Reading a nanobody interface, one replacement at a time

The binder, a nanobody, covers a patch of an L,D-transpeptidase family protein from Phyllobacteriaceae. This surface is mostly loops, with a few strand residues, and carries both positive and negative charges.

Target: MKPTSNKLRSNNSVDHVIIRAKPGDPTRCLIRFGHTTIQGCLGRNGRTIFKREGDGKTPIANMRVLYGYLKPSIKNSTRHQIIMSQTNQSLGWCDEPTHPSYNRSVKRPFSHSHEKMLRDDILYDFIIVLDWNITCRKRYCGSAIFFHVAKQGYPPTQGCIAVSKRDMKKIIPFITKKTRFKVL

Starting nanobody: QVQLQESGGGLVQAGGSLRLSCAASGRTFSRYTMGWFRKAPGKEREFVAAIYIYDGATYYADSVKGRFAFSRDNAKNTVYLQMNSLKPEDTAVYYCVADQNKASYDPTGFEYDYWGQGTQVTVSS

Computed backbone of the complex, before any changes:
Amino acid sequence: MKPTSNKLRSNNSVDHVIIRAKPGDPTRCLIRFGHTTIQGCLGRNGRTIFKREGDGKTPIANMRVLYGYLKPSIKNSTRHQIIMSQTNQSLGWCDEPTHPSYNRSVKRPFSHSHEKMLRDDILYDFIIVLDWNITCRKRYCGSAIFFHVAKQGYPPTQGCIAVSKRDMKKIIPFITKKTRFKVL
Amino acid sequence: QVQLQESGGGLVQAGGSLRLSCAASGRTFSRYTMGWFRKAPGKEREFVAAIYIYDGATYYADSVKGRFAFSRDNAKNTVYLQMNSLKPEDTAVYYCVADQNKASYDPTGFEYDYWGQGTQVTVSS
């Protein structure tokens, strides 16, 4: 018999995910949501309020969560409150600043610059799309700012925010469309 | 899609020089990583050199530092590897590589999205 746990589940969301750089290392970060703190990594060139395409920097911004992706080989035992679509070989993300599909998903094969969203490594096992330059798009102001899985050892990204797969599984159940990722 | 075409390989005597070229088609590469890996018979592939196009940062394997030099021509979407003071141990198939996406920053790693077909460099003693 299910308990009347609906009230307990009303606290199953977070309003804010706060990201700040670790002291002494601009490419490493601490990420706080609710009472939990996890570690992660940022862009190889640190953070910026003036994000440009290719600069290797994570934007200092307060970003909405849009939706996410899962790799097909991962059986989703992790509860989630946002739309999470499966990646496949035909899914790309355009990062060519002058193309009409800049900072949008595209169907592969695609003749212009883009990322493959289905990868052989673990990096895109989980992807949360953050609203950087997506809703209100400007050419050259950056693309493909995702929250995703980090490589072992937390090497820098080229602008995304990444955490271990274990920590990704801890945070995903609490993320909703109202959650804001704030990079300080 | 990006297609990579290597050229400039060949046979050269020890102490000589070669210049490898890698032309990328299908997009501009002004904001990405390009690089070179090599595979010698009986050895695993190894990193040679990489360049991050946006800021021009270059990385070299210790075995080639001071002898190999990376350059680029953004208008032609082409990178070059000038290989000087060649040694017999530089004999390998050289592969041009392009693009680690925003998920990865590891110029020496194998997670480049695009790989050329390779060009043979043979250094005779």
């Amino acid at each position: 018999m299910k308990p009347t746990s609906n009230k307990l589940r009303s606290n199953n969301s977070v309003d804010h995910v706060i990201i700040r750089a670790k002291p002494g290392d601009p490419t490493r970060c601490l990420i706080r949501f609710g009472h939990t703190t996890i570690q992660g990594c940022l862009g190889r060139n640190g953070r910026t309020i003036f994000k440009r395409e290719g600069d290797g920097k994570t934007p200092i911004a307060n970003m909405r969560v849009l939706y996410g992706y899962l790799k097909p080989s991962i059986k989703n035992s992790t509860r989630h409150q946002i739309i999470m679509s499966q990646t496949n070989q035909s899914l790309g993300w355009c990062d060519e600043p002058t193309h009409p599909s800049y900072n949008r998903s595209v169907k592969r094969p695609f003749s212009h610059s883009h990322e493959k969203m289905l990868r052989d490594d673990i990096l895109y096992d989980f992807i949360i799309v953050l609203d950087w330059n997506i809703t209100c798009r400007k050419r050259y102001c950056g693309s493909a700012i995702f929250f995703h899985v980090a490589k072992q050892g937390y090497p820098p990204t080229q602008g995304c925010i990444a955490v271990s797969k274990r920590d990704m599984k801890k945070i995903i159940p609490f993320i909703t469309k109202k959650t804001r990722f704030k990079v300080l | 899609q990006v297609q990579l075409q290597e050229s400039g390989g060949g046979l050269v005597q020890a102490g000589g020089s070669l210049r490898l070229s890698c032309a990328a088609s299908g997009r501009t590469f002004s904001r990405y990583t390009m690089g070179w890996f090599r595979k010698a018979p009986g050895k695993e592939r190894e990193f040679v050199a990489a360049i991050y196009i946006y800021d021009g940062a270059t990385y070299y394997a210790d075995s080639v530092k001071g002898r190999f030099a990376f350059s680029r021509d953004n208008a032609k979407n082409t990178v070059y590897l000038q290989m000087n003071s060649l040694k017999p141990e530089d004999t390998a198939v050289y592969y041009c590589v392009a693009d680690q996406n925003k998920a990865s920053y590891d110029p020496t790693g194998f997670e480049y999205d695009y790989w050329g077909q390779g060009t043979q460099v043979t250094v005779s003693s």

All structures and binding outcomes here come from computation, not experiment. Numbering is sequential along each chain rather than by an antibody scheme. Every replacement is made in the nanobody and compared with the incumbent, the best design so far.

Mutant 1. Problem: What does K102F do in CDR3? Solution: It is predicted to bind worse. Lys102 forms a salt bridge with target Glu53, lies against Glu115 and shares a backbone hydrogen bond with Gln158. Phenylalanine yields no reliable pose, plausibly because a neutral ring cannot complement this acidic pocket.

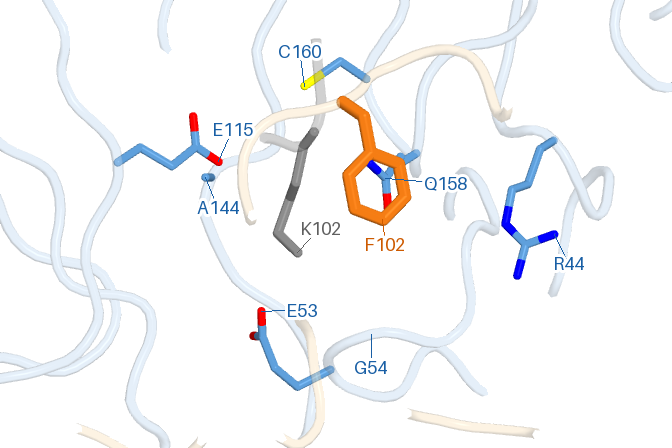
K102F overlaid on the earlier pose near target Glu53, Glu115 and Gln158, with the old side chain gray, the new one orange and target residues blue. The close-ups each come from a single predicted structure, whose polar contacts are dashed; the text counts only contacts that most of the models share.

Mutant 2. Problem: How does F29I fare in CDR1? Solution: It is computed to be unfavorable, and its placement is uncertain. Phe29 has no lasting contact with the target, so contacts do not explain this. The ring may support the loop's shape.

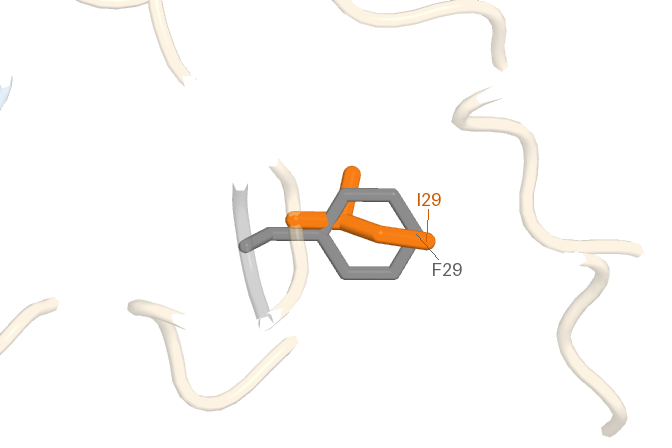
F29I overlaid on the earlier pose, with no target residue near enough to draw.

Mutant 3. Problem: What follows from Y105I in CDR3? Solution: It is predicted to destabilize the complex greatly. Tyr105 rests against target Arg44, Pro156 and Thr157, with a backbone hydrogen bond to Pro156. Isoleucine gives no dependable pose, suggesting that a short, branched chain cannot stand in for a flat ring.

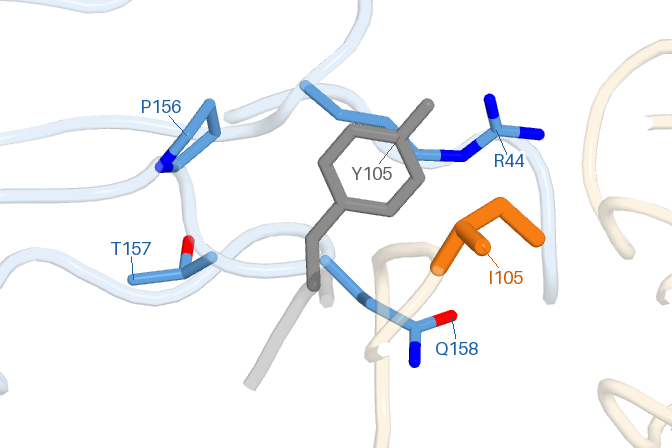
Y105I overlaid on the earlier pose beside target Arg44, Pro156, Thr157 and Gln158.

Mutant 4. Problem: Does D113E, a longer acid in CDR3, matter? Solution: Predicted binding is essentially unchanged. The binder's Asp113 only grazes target Lys116, whereas glutamate reaches Arg108 for a salt bridge. Other contacts shift, and binder Lys102 loses its backbone bond to target Gln158, perhaps offsetting the gain. The starting design remains the incumbent.

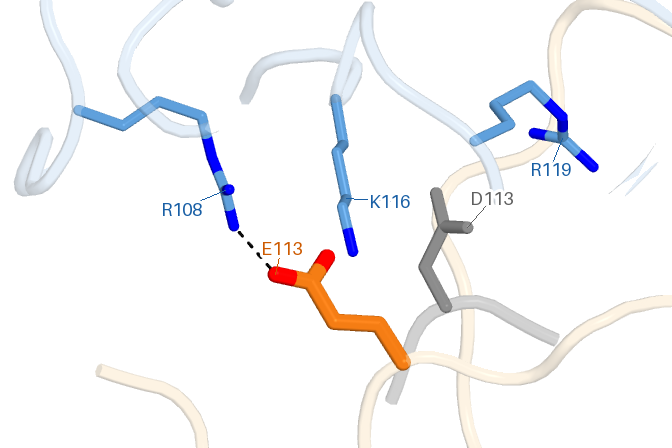
D113E with target Arg108, Lys116 and Arg119.

Mutant 5. Problem: What does Y52E bring to CDR2? Solution: It is predicted to bind far worse. Tyr52 leans on target Arg44. Glutamate could in principle pair with that arginine, yet no convincing pose emerges, so the ring's surface may matter more than an opposite charge.

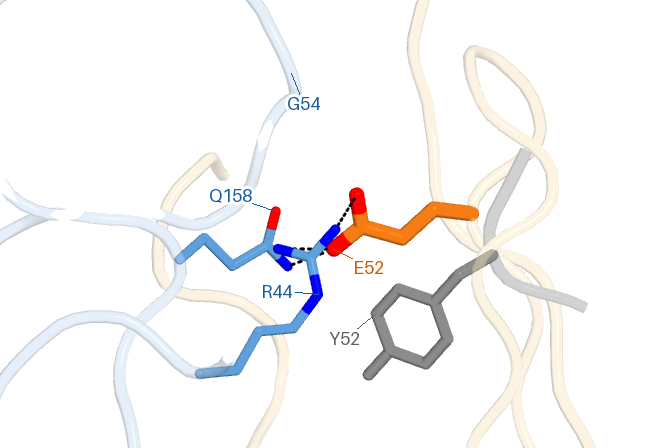
Y52E with target Arg44, Gly54 and Gln158.

Mutant 6. Problem: How does CDR3 respond to S104Y? Solution: The replacement is computed to be highly unfavorable. Ser104 hydrogen-bonds through its backbone to target Gln158. Tyrosine leaves the pose unresolved, probably because the loop sits too close to the target to admit a ring.

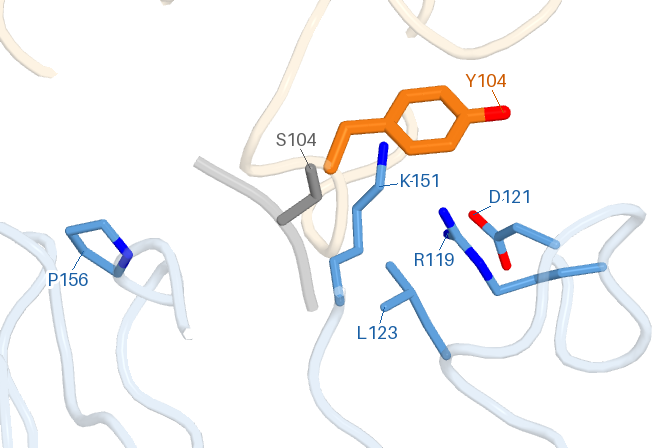
S104Y with target Arg119, Asp121, Leu123, Lys151 and Pro156.

Mutant 7. Problem: What happens with N101H in CDR3? Solution: It is predicted to bind far better and becomes the incumbent. Asn101 hydrogen-bonds to target Arg119 and Gln158, while histidine merely brushes Gln158. Elsewhere, binder Tyr52 gains a hydrogen bond to the backbone of target Gly54, and Tyr52 and Tyr105 both settle against Gln158, although binder Arg31 stops resting on target Asp95. The benefit may come from reseating the loops, since histidine itself contributes little contact.

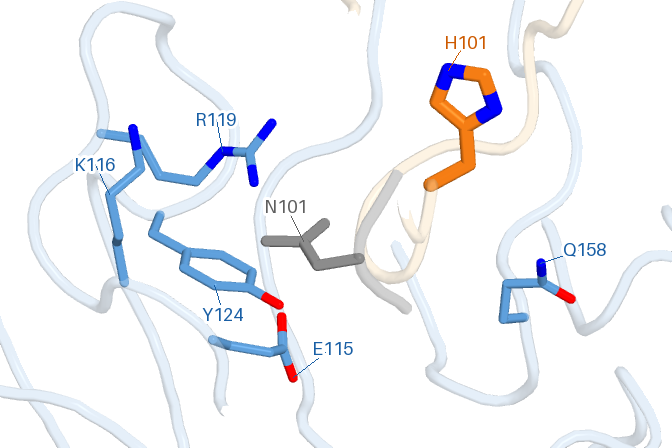
N101H with target Glu115, Arg119, Tyr124 and Gln158.

Mutant 8. Problem: With His101 in place, what does R31L do in CDR1? Solution: It is computed to be roughly neutral and is not kept. Arg31 lies against target Glu53 and Gly54 and hydrogen-bonds to the Glu53 backbone. Leucine retains only the packing on Glu53, while binder Arg27 and Lys102 gain contacts with target His114 and Asp95, respectively. Positive charge seems dispensable here.

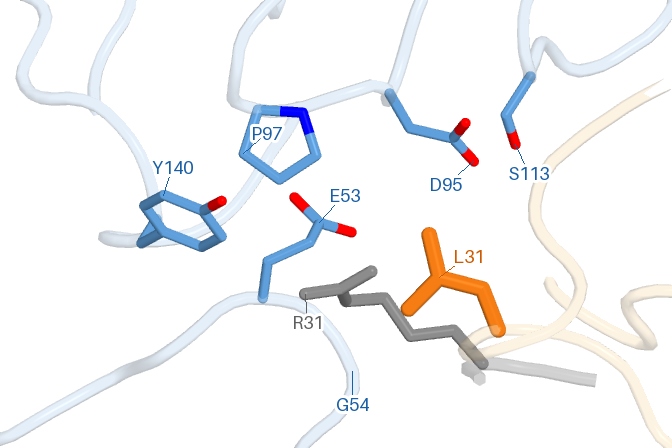
R31L with target Glu53, Gly54, Asp95 and Ser113.

Mutant 9. Problem: How does K102N compare with the incumbent? Solution: It is predicted to destabilize the complex severely. Lys102 now bridges to both target Glu53 and Asp95 and hydrogen-bonds to Ser143. Asparagine, like phenylalanine, gives no trustworthy pose. Polarity alone appears insufficient without lysine's reach and charge.

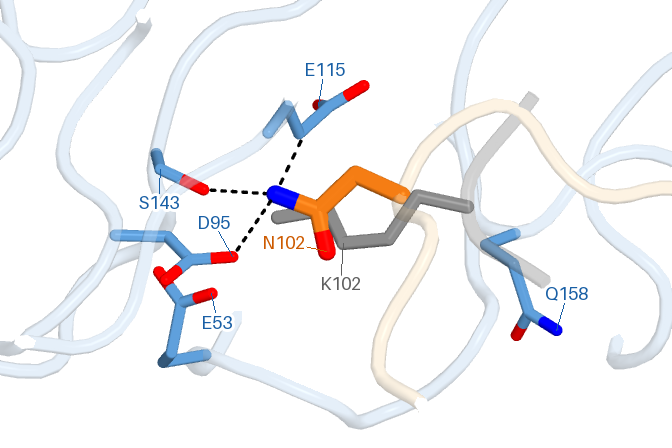
K102N with target Glu53, Asp95, Glu115, Ser143 and Gln158.

Mutant 10. Problem: What is the effect of D55T in CDR2? Solution: Predicted binding is far worse. The binder's Asp55 forms a salt bridge with target Arg44. Neutral threonine cannot supply one, which may be why the model finds no settled placement.

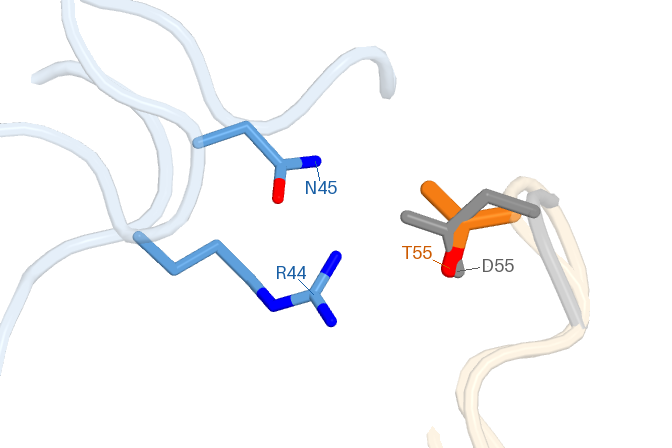
D55T overlaid on the earlier pose near target Arg44 and Asn45.

Mutant 11. Problem: What about Y32S in CDR1? Solution: It is computed to be strongly unfavorable. Tyr32 just skims target Ser113, and serine holds no contact. Despite some new contacts elsewhere, binder Gln100 loses its backbone bond to target Gln158, and binder Asp113 its salt bridge with target Lys116. The ring may brace the neighboring CDR3.

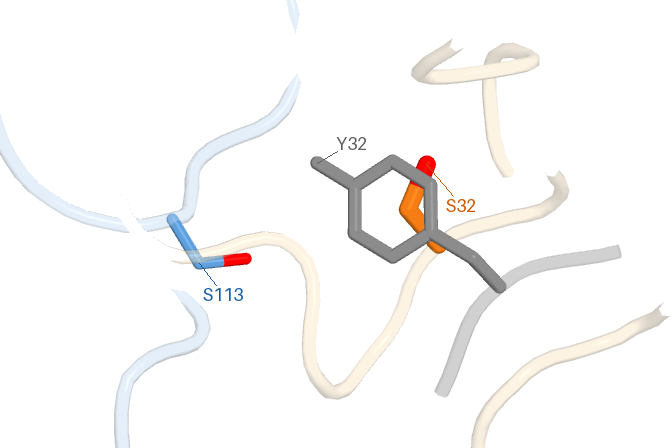
Y32S with target Ser113.

Mutant 12. Problem: Does D106E, a longer acid in CDR3, make a difference? Solution: It is predicted to bind much worse. Glutamate keeps aspartate's salt bridge with target Lys151 and adds contact with Pro155. However, binder Lys102 loses its bridge to target Asp95, and binder Gln100 its bond to target Gln158. The extra length may push the loop out of position.

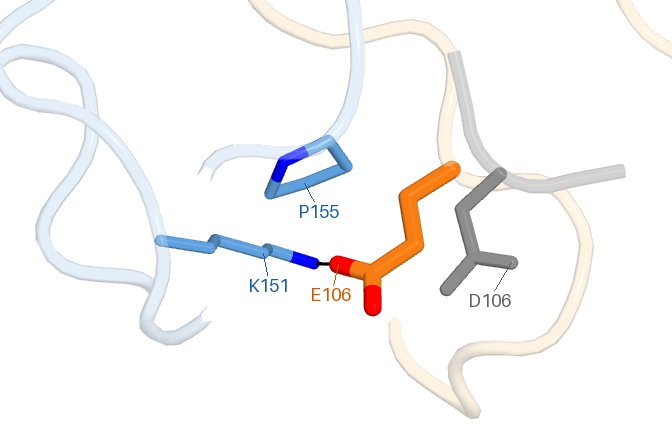
D106E with target Lys151 and Pro155.

Mutant 13. Problem: What comes of Y54S in CDR2? Solution: It is predicted to destabilize the complex substantially. Tyr54 covers target Gly54 and Asp55, whereas serine offers a hydrogen bond to the Gly54 backbone. Binder Arg31 and Tyr52 lose their contacts with that glycine, and binder Lys102 nears the like-charged target Lys51. A small polar group seems a poor exchange for the packing.

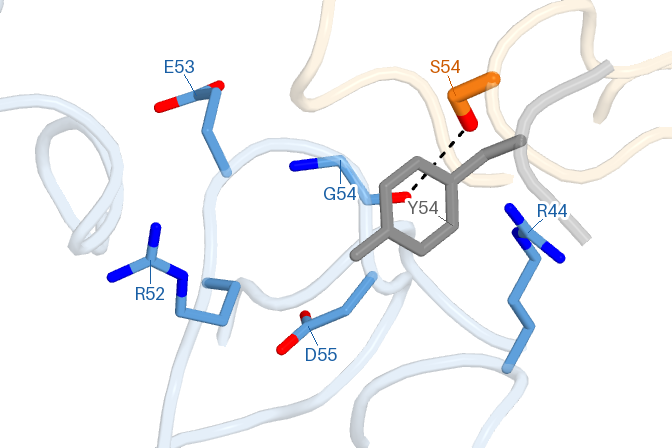
Y54S with target Arg52, Glu53, Gly54 and Asp55.

Mutant 14. Problem: And Y54L, at the same position? Solution: Predicted binding stays about level, so the incumbent stands. Leucine still covers target Gly54, although the Asp55 contact goes, as does the backbone bond between binder Lys102 and target Gln158. Set beside serine, this suggests that nonpolar bulk matters more than aromaticity.

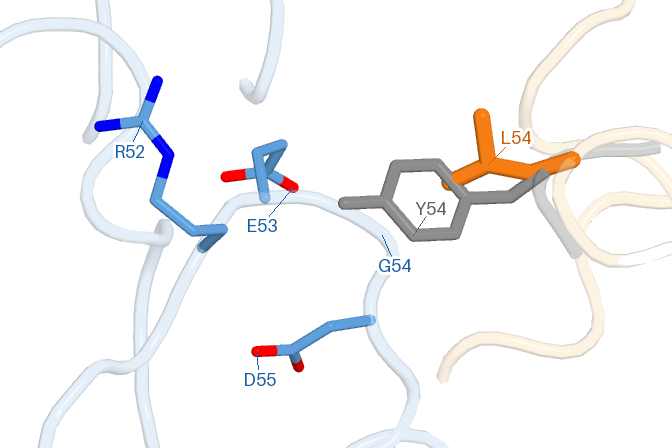
Y54L with target Arg52, Glu53, Gly54 and Asp55.

Mutant 15. Problem: How does Y52K fare in CDR2? Solution: It is computed to be very unfavorable. Tyr52 now lies against target Arg44 and Gln158 and hydrogen-bonds to the Gly54 backbone. Lysine produces no credible pose. Repulsion from Arg44 could contribute, but glutamate also fares badly, so losing the tyrosine is the likelier shared cause.

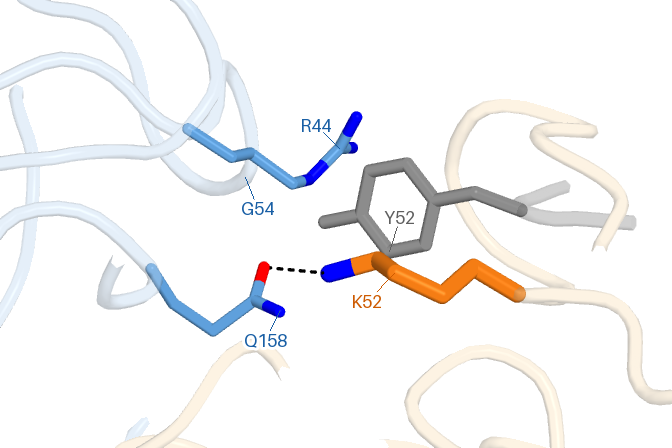
Y52K with target Arg44, Gly54 and Gln158.

Mutant 16. Problem: What does R31A do in CDR1? Solution: It is predicted to bind far worse. Alanine retains none of arginine's contacts with target Glu53 and Gly54, and binder Tyr105 slips off target Gln158. Since leucine is tolerated, the position probably needs enough bulk to reach Glu53.

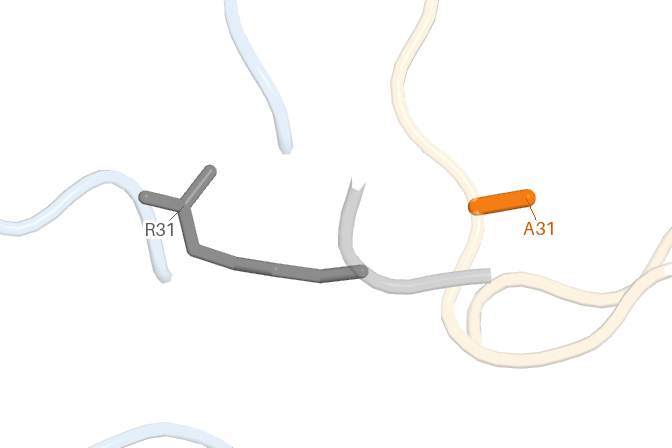
R31A with the earlier binder overlaid on the new pose, and no target residue near enough to draw.

Mutant 17. Problem: What follows from Y105W in CDR3? Solution: It is predicted to stabilize the complex and becomes the incumbent. Like tyrosine, tryptophan rests against target Arg44 and Gln158 and keeps the backbone bond to Pro156, while binder Tyr52 loses contact with Gln158. No new partner explains the gain, but the broader ring may cover this surface more fully, consistent with isoleucine's poor showing.

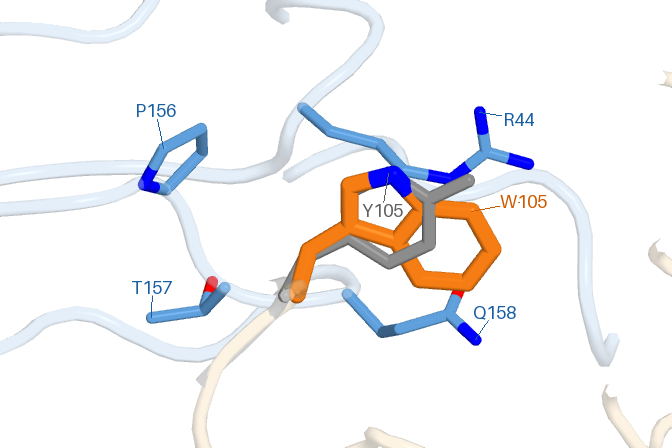
Y105W with target Arg44, Pro156, Thr157 and Gln158.

The best design overall is N101H+Y105W. It is predicted to bind far better than the start, with a confidently modelled interface.

Final nanobody: QVQLQESGGGLVQAGGSLRLSCAASGRTFSRYTMGWFRKAPGKEREFVAAIYIYDGATYYADSVKGRFAFSRDNAKNTVYLQMNSLKPEDTAVYYCVADQHKASWDPTGFEYDYWGQGTQVTVSS

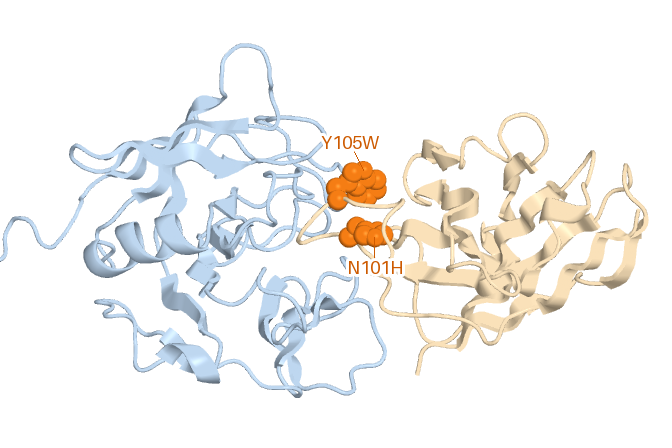
The final complex, with the target pale blue, the binder pale orange and the side chains of N101H+Y105W as orange spheres.

What does this target want? The predictions favor a binder with Lys102 among the target's Glu53, Asp95 and Glu115, Asp55 paired with target Arg44, and the short acid Asp106 paired with target Lys151. They favor aromatic rings against target Arg44, with tyrosine at binder position 52 and preferably tryptophan at 105. CDR3 also makes backbone hydrogen bonds with target Pro156 and Gln158.

On the binder, histidine is preferred to asparagine at 101. Positions 31 and 54 appear to need bulk against target Glu53 and Gly54, and leucine suffices at either. Phe29 and Tyr32 are worth keeping despite little direct contact, while position 113 accepts either acid.

The predictions disfavor removing the charge at 55 or 102, adding one at 52, lengthening the acid at 106, putting a large ring at 104, dropping the ring at 105, and using very small side chains at 31, 32 or 54.